Engineer: The target is bacterial excinuclease ABC subunit C: MYDVYILQSKTSHRYYAGSTQDLANRFDEHNRGESRSTRSGIPWVVVQVEHFETRAEAMAQEKRIKSRGIARYLAGVGKQPG

The starting minibinder is: MKRRVVAKGFTVPVKDEEIIERLRRRLRRFLERIAEELNGEYWLFMVPSKKGTSVPINLEWVEE

Predicted complex (target, then binder):
């Protein structure tokens, strides 16, 4: 079981995308400064989560989000039917 | 004016959808009341995980 998540920094307004098997723990790790890539942007909030059964699916989706551009991807998601 | 953020995750060792929905409703009501008093916003996510259900919570407001 894997979650692909998107965070937004409340200080820089930048986005970060990642994947994990334990979103609650990973989210806290980011906000505790345990990851160099997100340390400068604390605090982070979760703005999107997508659930996948396999690692391969999650990795593919994470790559797709990053290649599209996270902000652009989020704009498309906001137009979901409901 | 200062922006304040509470961003915290926790895991409940429960996967039962019915129990999780009841928890979601109670947490939502609680967060709504706090956000309303602070003139803020909240986000509540509840997603499956290996150990049960992950619950990332965001609460934001601005202080004078």
């Amino acid at each position: 079981m894997y979650d692909v998540y998107i965070l937004q920094s409340k200080t820089s307004h930048r986005y970060y995308a990642g994947s994990t098997q334990d979103l609650a723990n990973r989210f806290d790790e980011h906000n505790r400064g345990e990851s160099r890539s997100t340390r400068s942007g604390i605090p982070w909030v979760v703005v999107q989560v997508e659930h996948f059964e396999t690692r391969a699916e999650a990795m593919a989706q994470e790559k797709r989000i990053k290649s599209r551009g996270i902000a652009r991807y989020l704009a498309g998601v906001g137009k979901q039917p409901g | 004016m200062k922006r304040r953020v509470v961003a915290k995750g926790f895991t409940v060792p429960v996967k039962d959808e019915e129990i999780i929905e009841r928890l979601r409703r109670r947490l939502r009501r609680f967060l709504e009341r706090i956000a309303e008093e602070l003139n803020g916003e909240y986000w509540l996510f509840m997603v499956p995980s290996k150990k049960g259900t992950s619950v990332p919570i965001n609460l934001e407001w601005v202080e004078e």

Analyst: All structures here are modeled, so every effect on binding is a prediction rather than a measurement.

Engineer: What do I20T, P56V and N58S do to the binder?

Analyst: They make it a far better predicted binder, and this design becomes the parent sequence. In the third strand, V56 sits against target L23, F27 and V46, as proline did. Valine suits that hydrophobic patch and generally favors strands, which may help. S58 still touches target V45 but loses asparagine's hydrogen bond to the target V46 backbone, while binder W43 gains contact with V45. Helix position 20 has no steady target contact either way. No single mutation can take the credit.

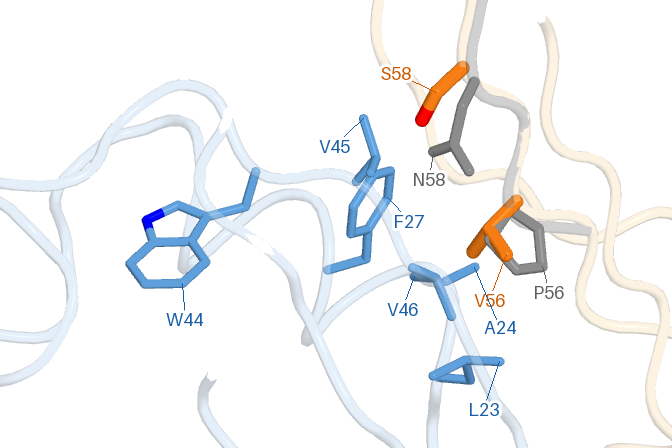
P56V and N58S near target L23, F27, V45 and V46, with old side chains gray, new ones orange and target residues blue. In every panel, a dashed line is a polar contact in that particular model; the discussion ignores those that don't recur across predictions.

Engineer: What about adding P48R, S49R and E60D?

Analyst: Computed binding goes down sharply. P48 rested against target M1 and H51, whereas arginine finds no steady partner. In the adjoining loop, R49 reaches target M1 and forms a salt bridge with D3, and D60 keeps the bridge to target K10. But binder V47 loses target D3 and L23, so the new charge pair may not repay the lost packing.

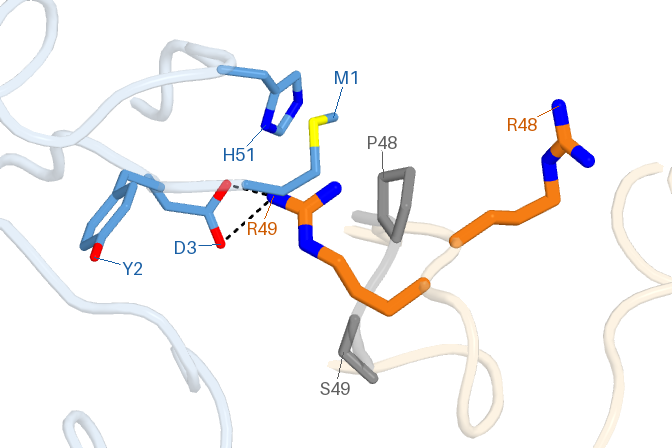
S49R and P48R beside target M1, D3 and H51.

Engineer: And S54T, in the third strand?

Analyst: That design is inferior by the score. Serine only grazed target D22, L23 and A24, while threonine settles against A24. Meanwhile, binder K8 stops packing against target D28 and binder V47 loses target L23. The added methyl group may nudge the binder out of register.

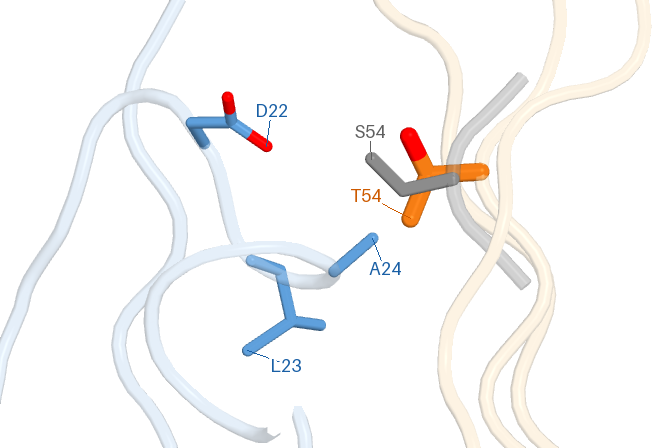
S54T near target D22, L23 and A24.

Engineer: How do F45L, V47K and S49N fare together?

Analyst: The result is a far poorer predicted binder, with no reliable placement on the target. In the parent sequence, F45 lies along the target strand from V46 to V49, binder V47 touches target D3, L23 and V49, and S49 just brushes M1. Shrinking the ring and putting a charge beside hydrophobic residues could both hurt, but their effects aren't separable.

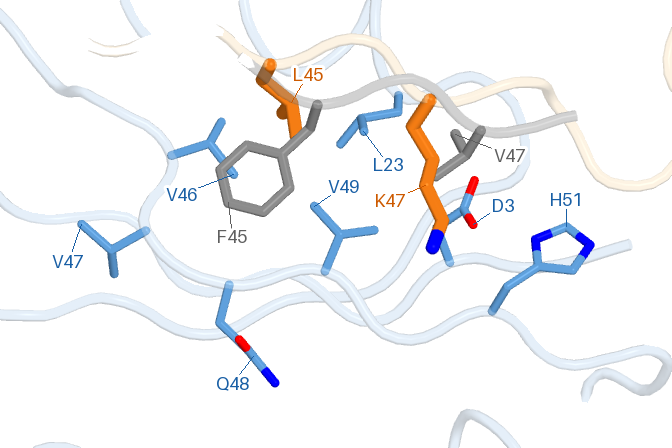
F45L and V47K laid onto the earlier design's pose, near target D3, L23 and V46 to V49.

Engineer: Suppose the mutations are W43V, S49L and S54I.

Analyst: Computed binding drops steeply, and the docking is uncertain. Binder W43 covered target V45, which the much smaller valine may not reach. Both serines lay at the fringe of the interface, where larger hydrophobic groups might crowd the target. Any of the three could be responsible.

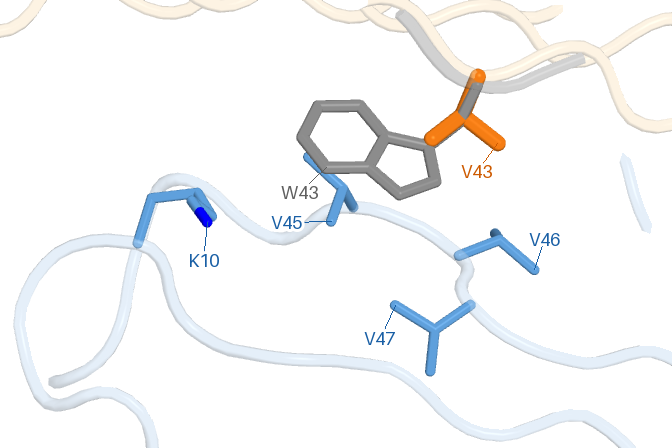
W43V laid onto the earlier design's pose, near target K10, V45, V46 and V47.

Engineer: What happens with K8L, G9P and W43M?

Analyst: This design is far inferior by the score and has no trustworthy pose. In the first strand, K8 formed a salt bridge with target D28, and the G9 backbone hydrogen-bonded to the same residue. Leucine has no charge and proline has no backbone NH, so both links are probably lost. Methionine also replaces the ring that covered target V45.

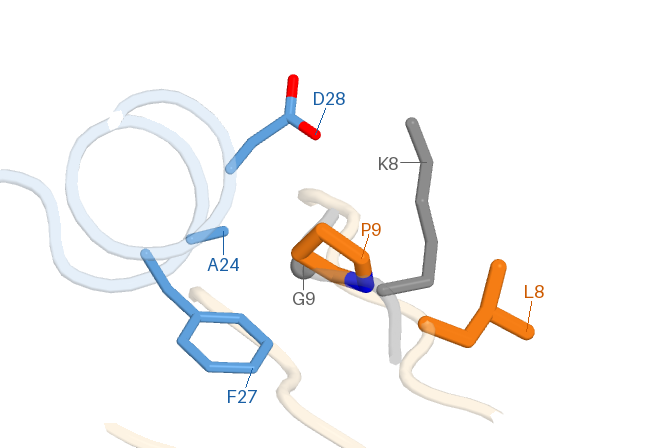
G9P and K8L near target A24, F27 and D28.

Engineer: What does V5E do alone?

Analyst: It gives a much poorer predicted binder, whose position on the target is unresolved. V5, in the first strand, nestled against target K10 and P43. Glutamate might seem a partner for that lysine, but this spot probably favors a compact, uncharged side chain.

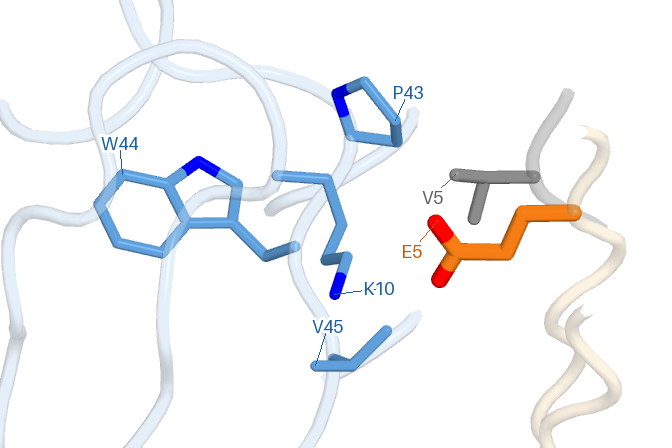
V5E near target K10, P43 and V45.

Engineer: And binder V47L, in the second strand?

Analyst: Computed binding goes down. Valine touched target D3, L23 and V49, while leucine retains only V49. Both are hydrophobic, so the longer shape is the likely difficulty.

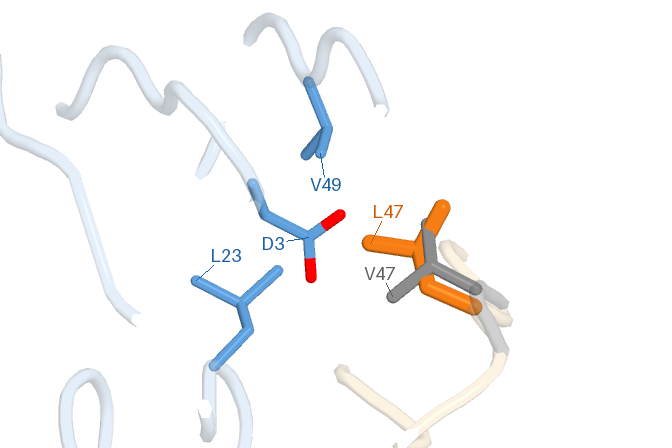
Binder V47L with target D3, L23 and V49.

Engineer: How does the combination of K2E, A7T and I34E compare?

Analyst: It is superior by the score and becomes the parent sequence. In the first strand, A7 touched only target F27. Threonine keeps that contact and also reaches target N31, hydrogen-bonding to it, so its methyl and hydroxyl suit this mixed surface. Binder K8 and E60 lose some packing but keep their salt bridges. Positions 2 and 34 make no steady target contact before or after, so T7 is a plausible contributor, though it isn't isolated.

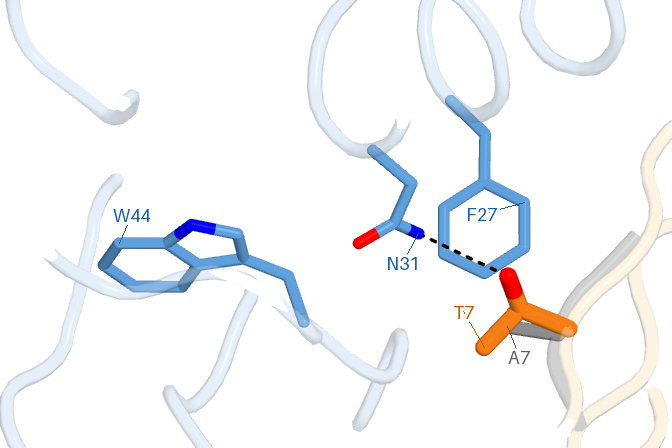
A7T beside target F27, N31 and W44.

Engineer: What does V5T do to that parent sequence?

Analyst: Computed binding is essentially unchanged, and valine stays. Threonine holds on to target P43 but loses K10. Given the glutamate result, a small branched shape seems to matter here more than strict hydrophobicity.

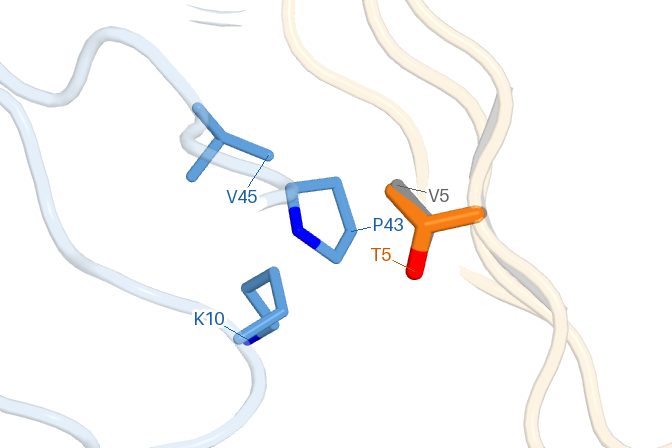
V5T near target K10, P43 and V45.

Engineer: And binder V47S?

Analyst: It is about level by the score, so the parent sequence stands. Serine trades valine's packing on target D3, L23 and V49 for a hydrogen bond to D3. Binder S54 gains packing on target A24 and a hydrogen bond to its backbone, while binder K8 loses its bridge to target D28. These changes appear to cancel.

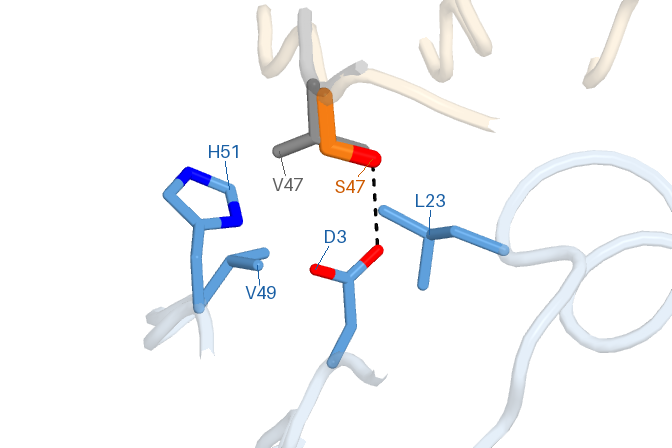
Binder V47S near target D3, L23, V49 and H51.

Engineer: What comes of G9Q?

Analyst: Computed binding falls a long way, and no dependable pose emerges. Glycine's backbone hydrogen-bonded to target D28. Glutamine still has a backbone NH, so I infer that this close approach leaves little room for a side chain, or needs glycine's flexibility. Either would also fit the design containing G9P.

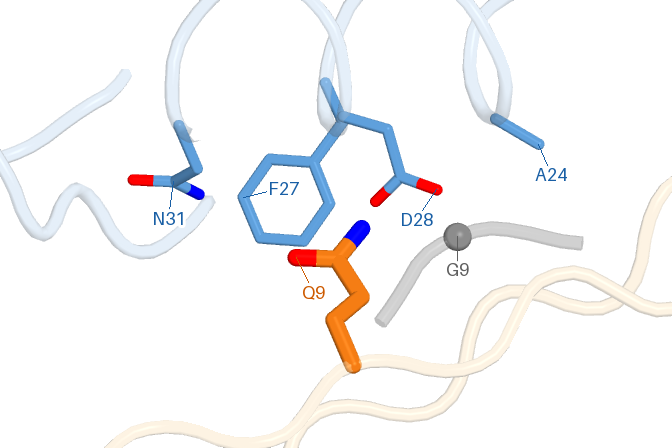
G9Q laid onto the earlier design's pose, near target A24, F27, D28 and N31.

Engineer: How about F45M, in the second strand?

Analyst: That makes a poorer predicted binder. Methionine keeps target V46, Q48 and V49 but misses target V47. Nearby, binder V47 gains target H51 but loses D3, and binder P48 loses target M1. A flexible chain seems to cover this strand less well than a flat ring.

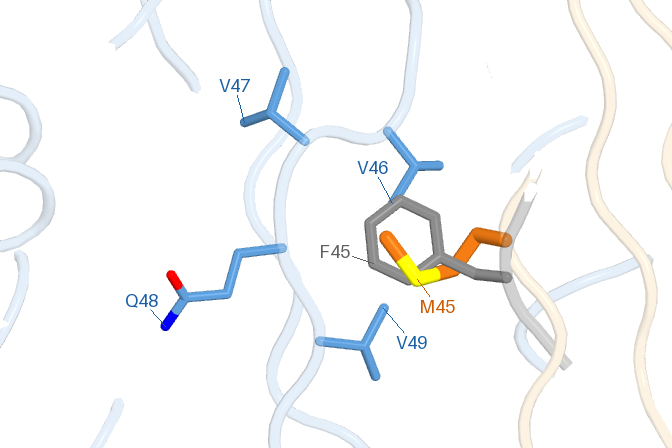
F45M against target V46, V47, Q48 and V49.

Engineer: What is the effect of T7I?

Analyst: The design is far inferior by the score. Isoleucine still touches target F27 and N31, but cannot make threonine's hydrogen bond. Three other links also go: binder V5 with target K10, K8 with D28, and W43 with V45. Alanine lacked the hydroxyl too, so extra bulk probably adds to the cost.

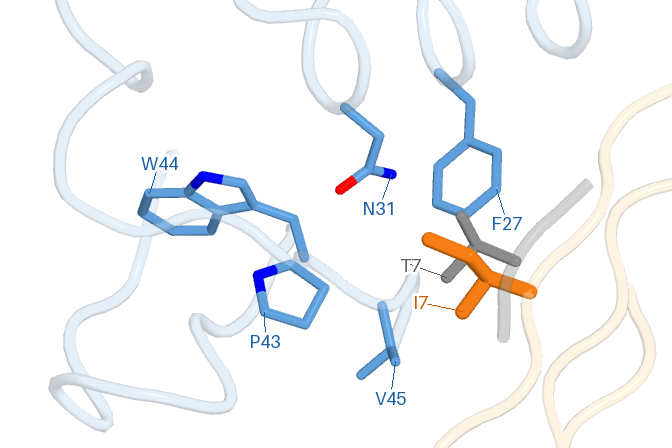
T7I near target F27, N31, P43 and V45.

Engineer: And F45K?

Analyst: Computed binding goes down heavily. Of the four target residues under the ring, lysine retains only V46. The fall is larger than with methionine, which suggests that this largely nonpolar stretch favors a broad, uncharged partner.

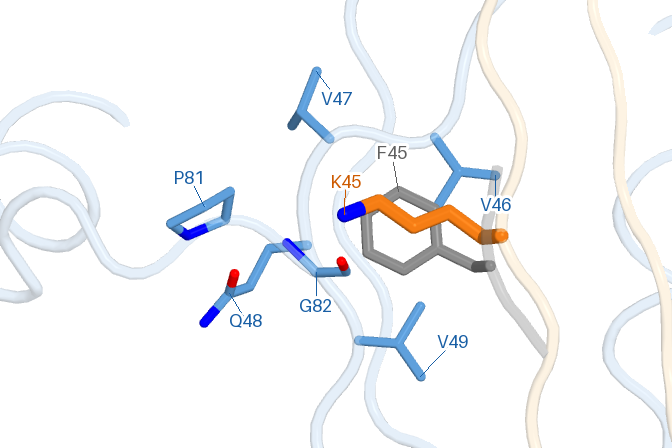
F45K near target V46, V47, Q48 and V49.

Engineer: What about R4V, in the first strand?

Analyst: It is a better predicted binder and becomes the parent sequence. Neither arginine nor valine has steady contact with the target, so the interface doesn't explain the gain. Valine may stabilize the strand carrying V5 and T7, but that is conjecture.

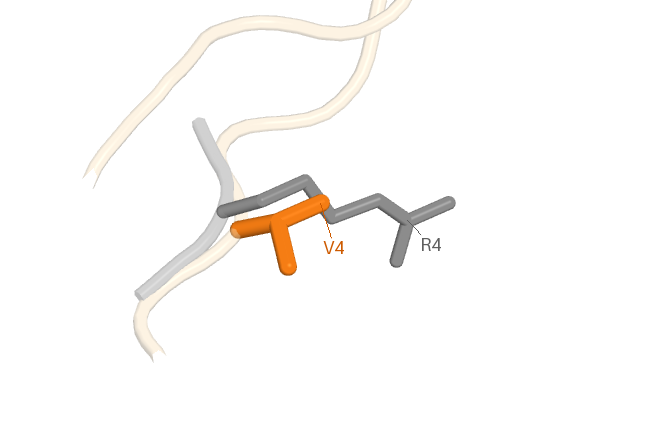
R4V, with no target residue close enough to be drawn.

Engineer: How does binder V47H do?

Analyst: By the score, it is far inferior. Like leucine, histidine keeps target V49 and loses D3 and L23, although binder S54 gains a hydrogen bond to the target A24 backbone. Since serine was tolerated, size looks more limiting than polarity here.

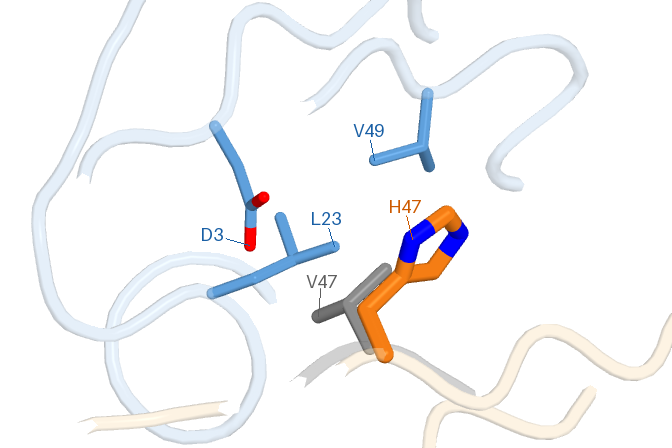
Binder V47H with target D3, L23 and V49.

Engineer: And T11V, V47S and V56L together on the binder?

Analyst: They give a far poorer predicted binder that lacks a convincing pose. T11 only skimmed target D22 and A24. V47S was neutral in an earlier parent sequence, but it gives up contact with target L23, which binder V56 also touches, along with F27 and V46. Altering both valines may disrupt that shared patch, though T11V could contribute too.

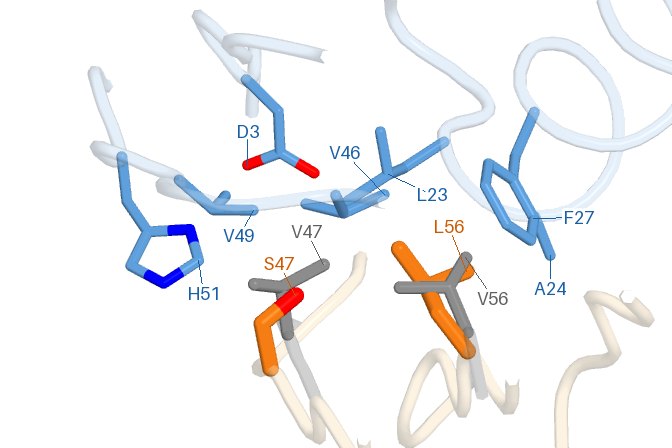
Binder V56L and V47S near target D3, L23, F27, V46 and V49.

Engineer: Which design is best overall?

Analyst: The one that gained R4V, which also carries K2E, A7T, I20T, I34E, P56V and N58S. It is a far better predicted binder than the start, with a confidently modeled interface. Its sequence is: MERVVVTKGFTVPVKDEEITERLRRRLRRFLEREAEELNGEYWLFMVPSKKGTSVVISLEWVEE

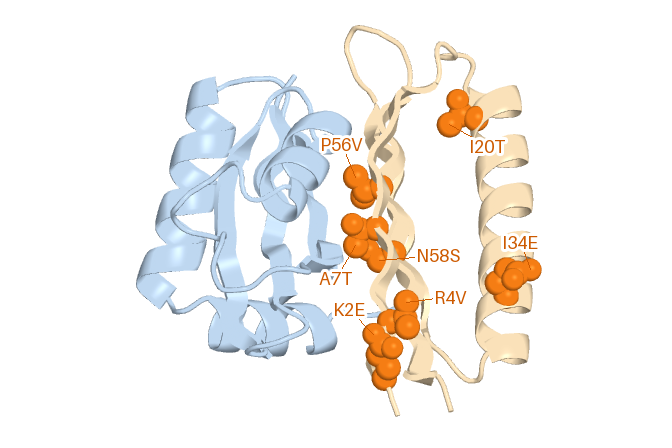
The whole final complex, with the target pale blue, the binder pale orange and side chains that differ from the start as orange spheres.

Engineer: So what does this target want from a binder?

Analyst: The predictions favor closely fitted hydrophobic packing with a few polar anchors. On the binder's second strand, they favor an aromatic F45 across target V46 to V49, and a small residue at 47, either valine or serine, near target D3. The best design also places W43 and S58 on target V45, P48 on M1 and H51, and V56 on L23, F27 and V46, though those positions were only changed in combinations.

On the first strand, they favor valine or threonine at 5 against target P43, threonine at 7 for target F27 and N31, and glycine at 9 for the backbone bond to D28. Binder K8 and E60 supply salt bridges to target D28 and K10. Valine at 4 is favored despite having no steady target contact.

The changes to avoid, by these predictions, are glutamate at 5, lysine or methionine at 45, and extra bulk at 7, 9, 47 or 54.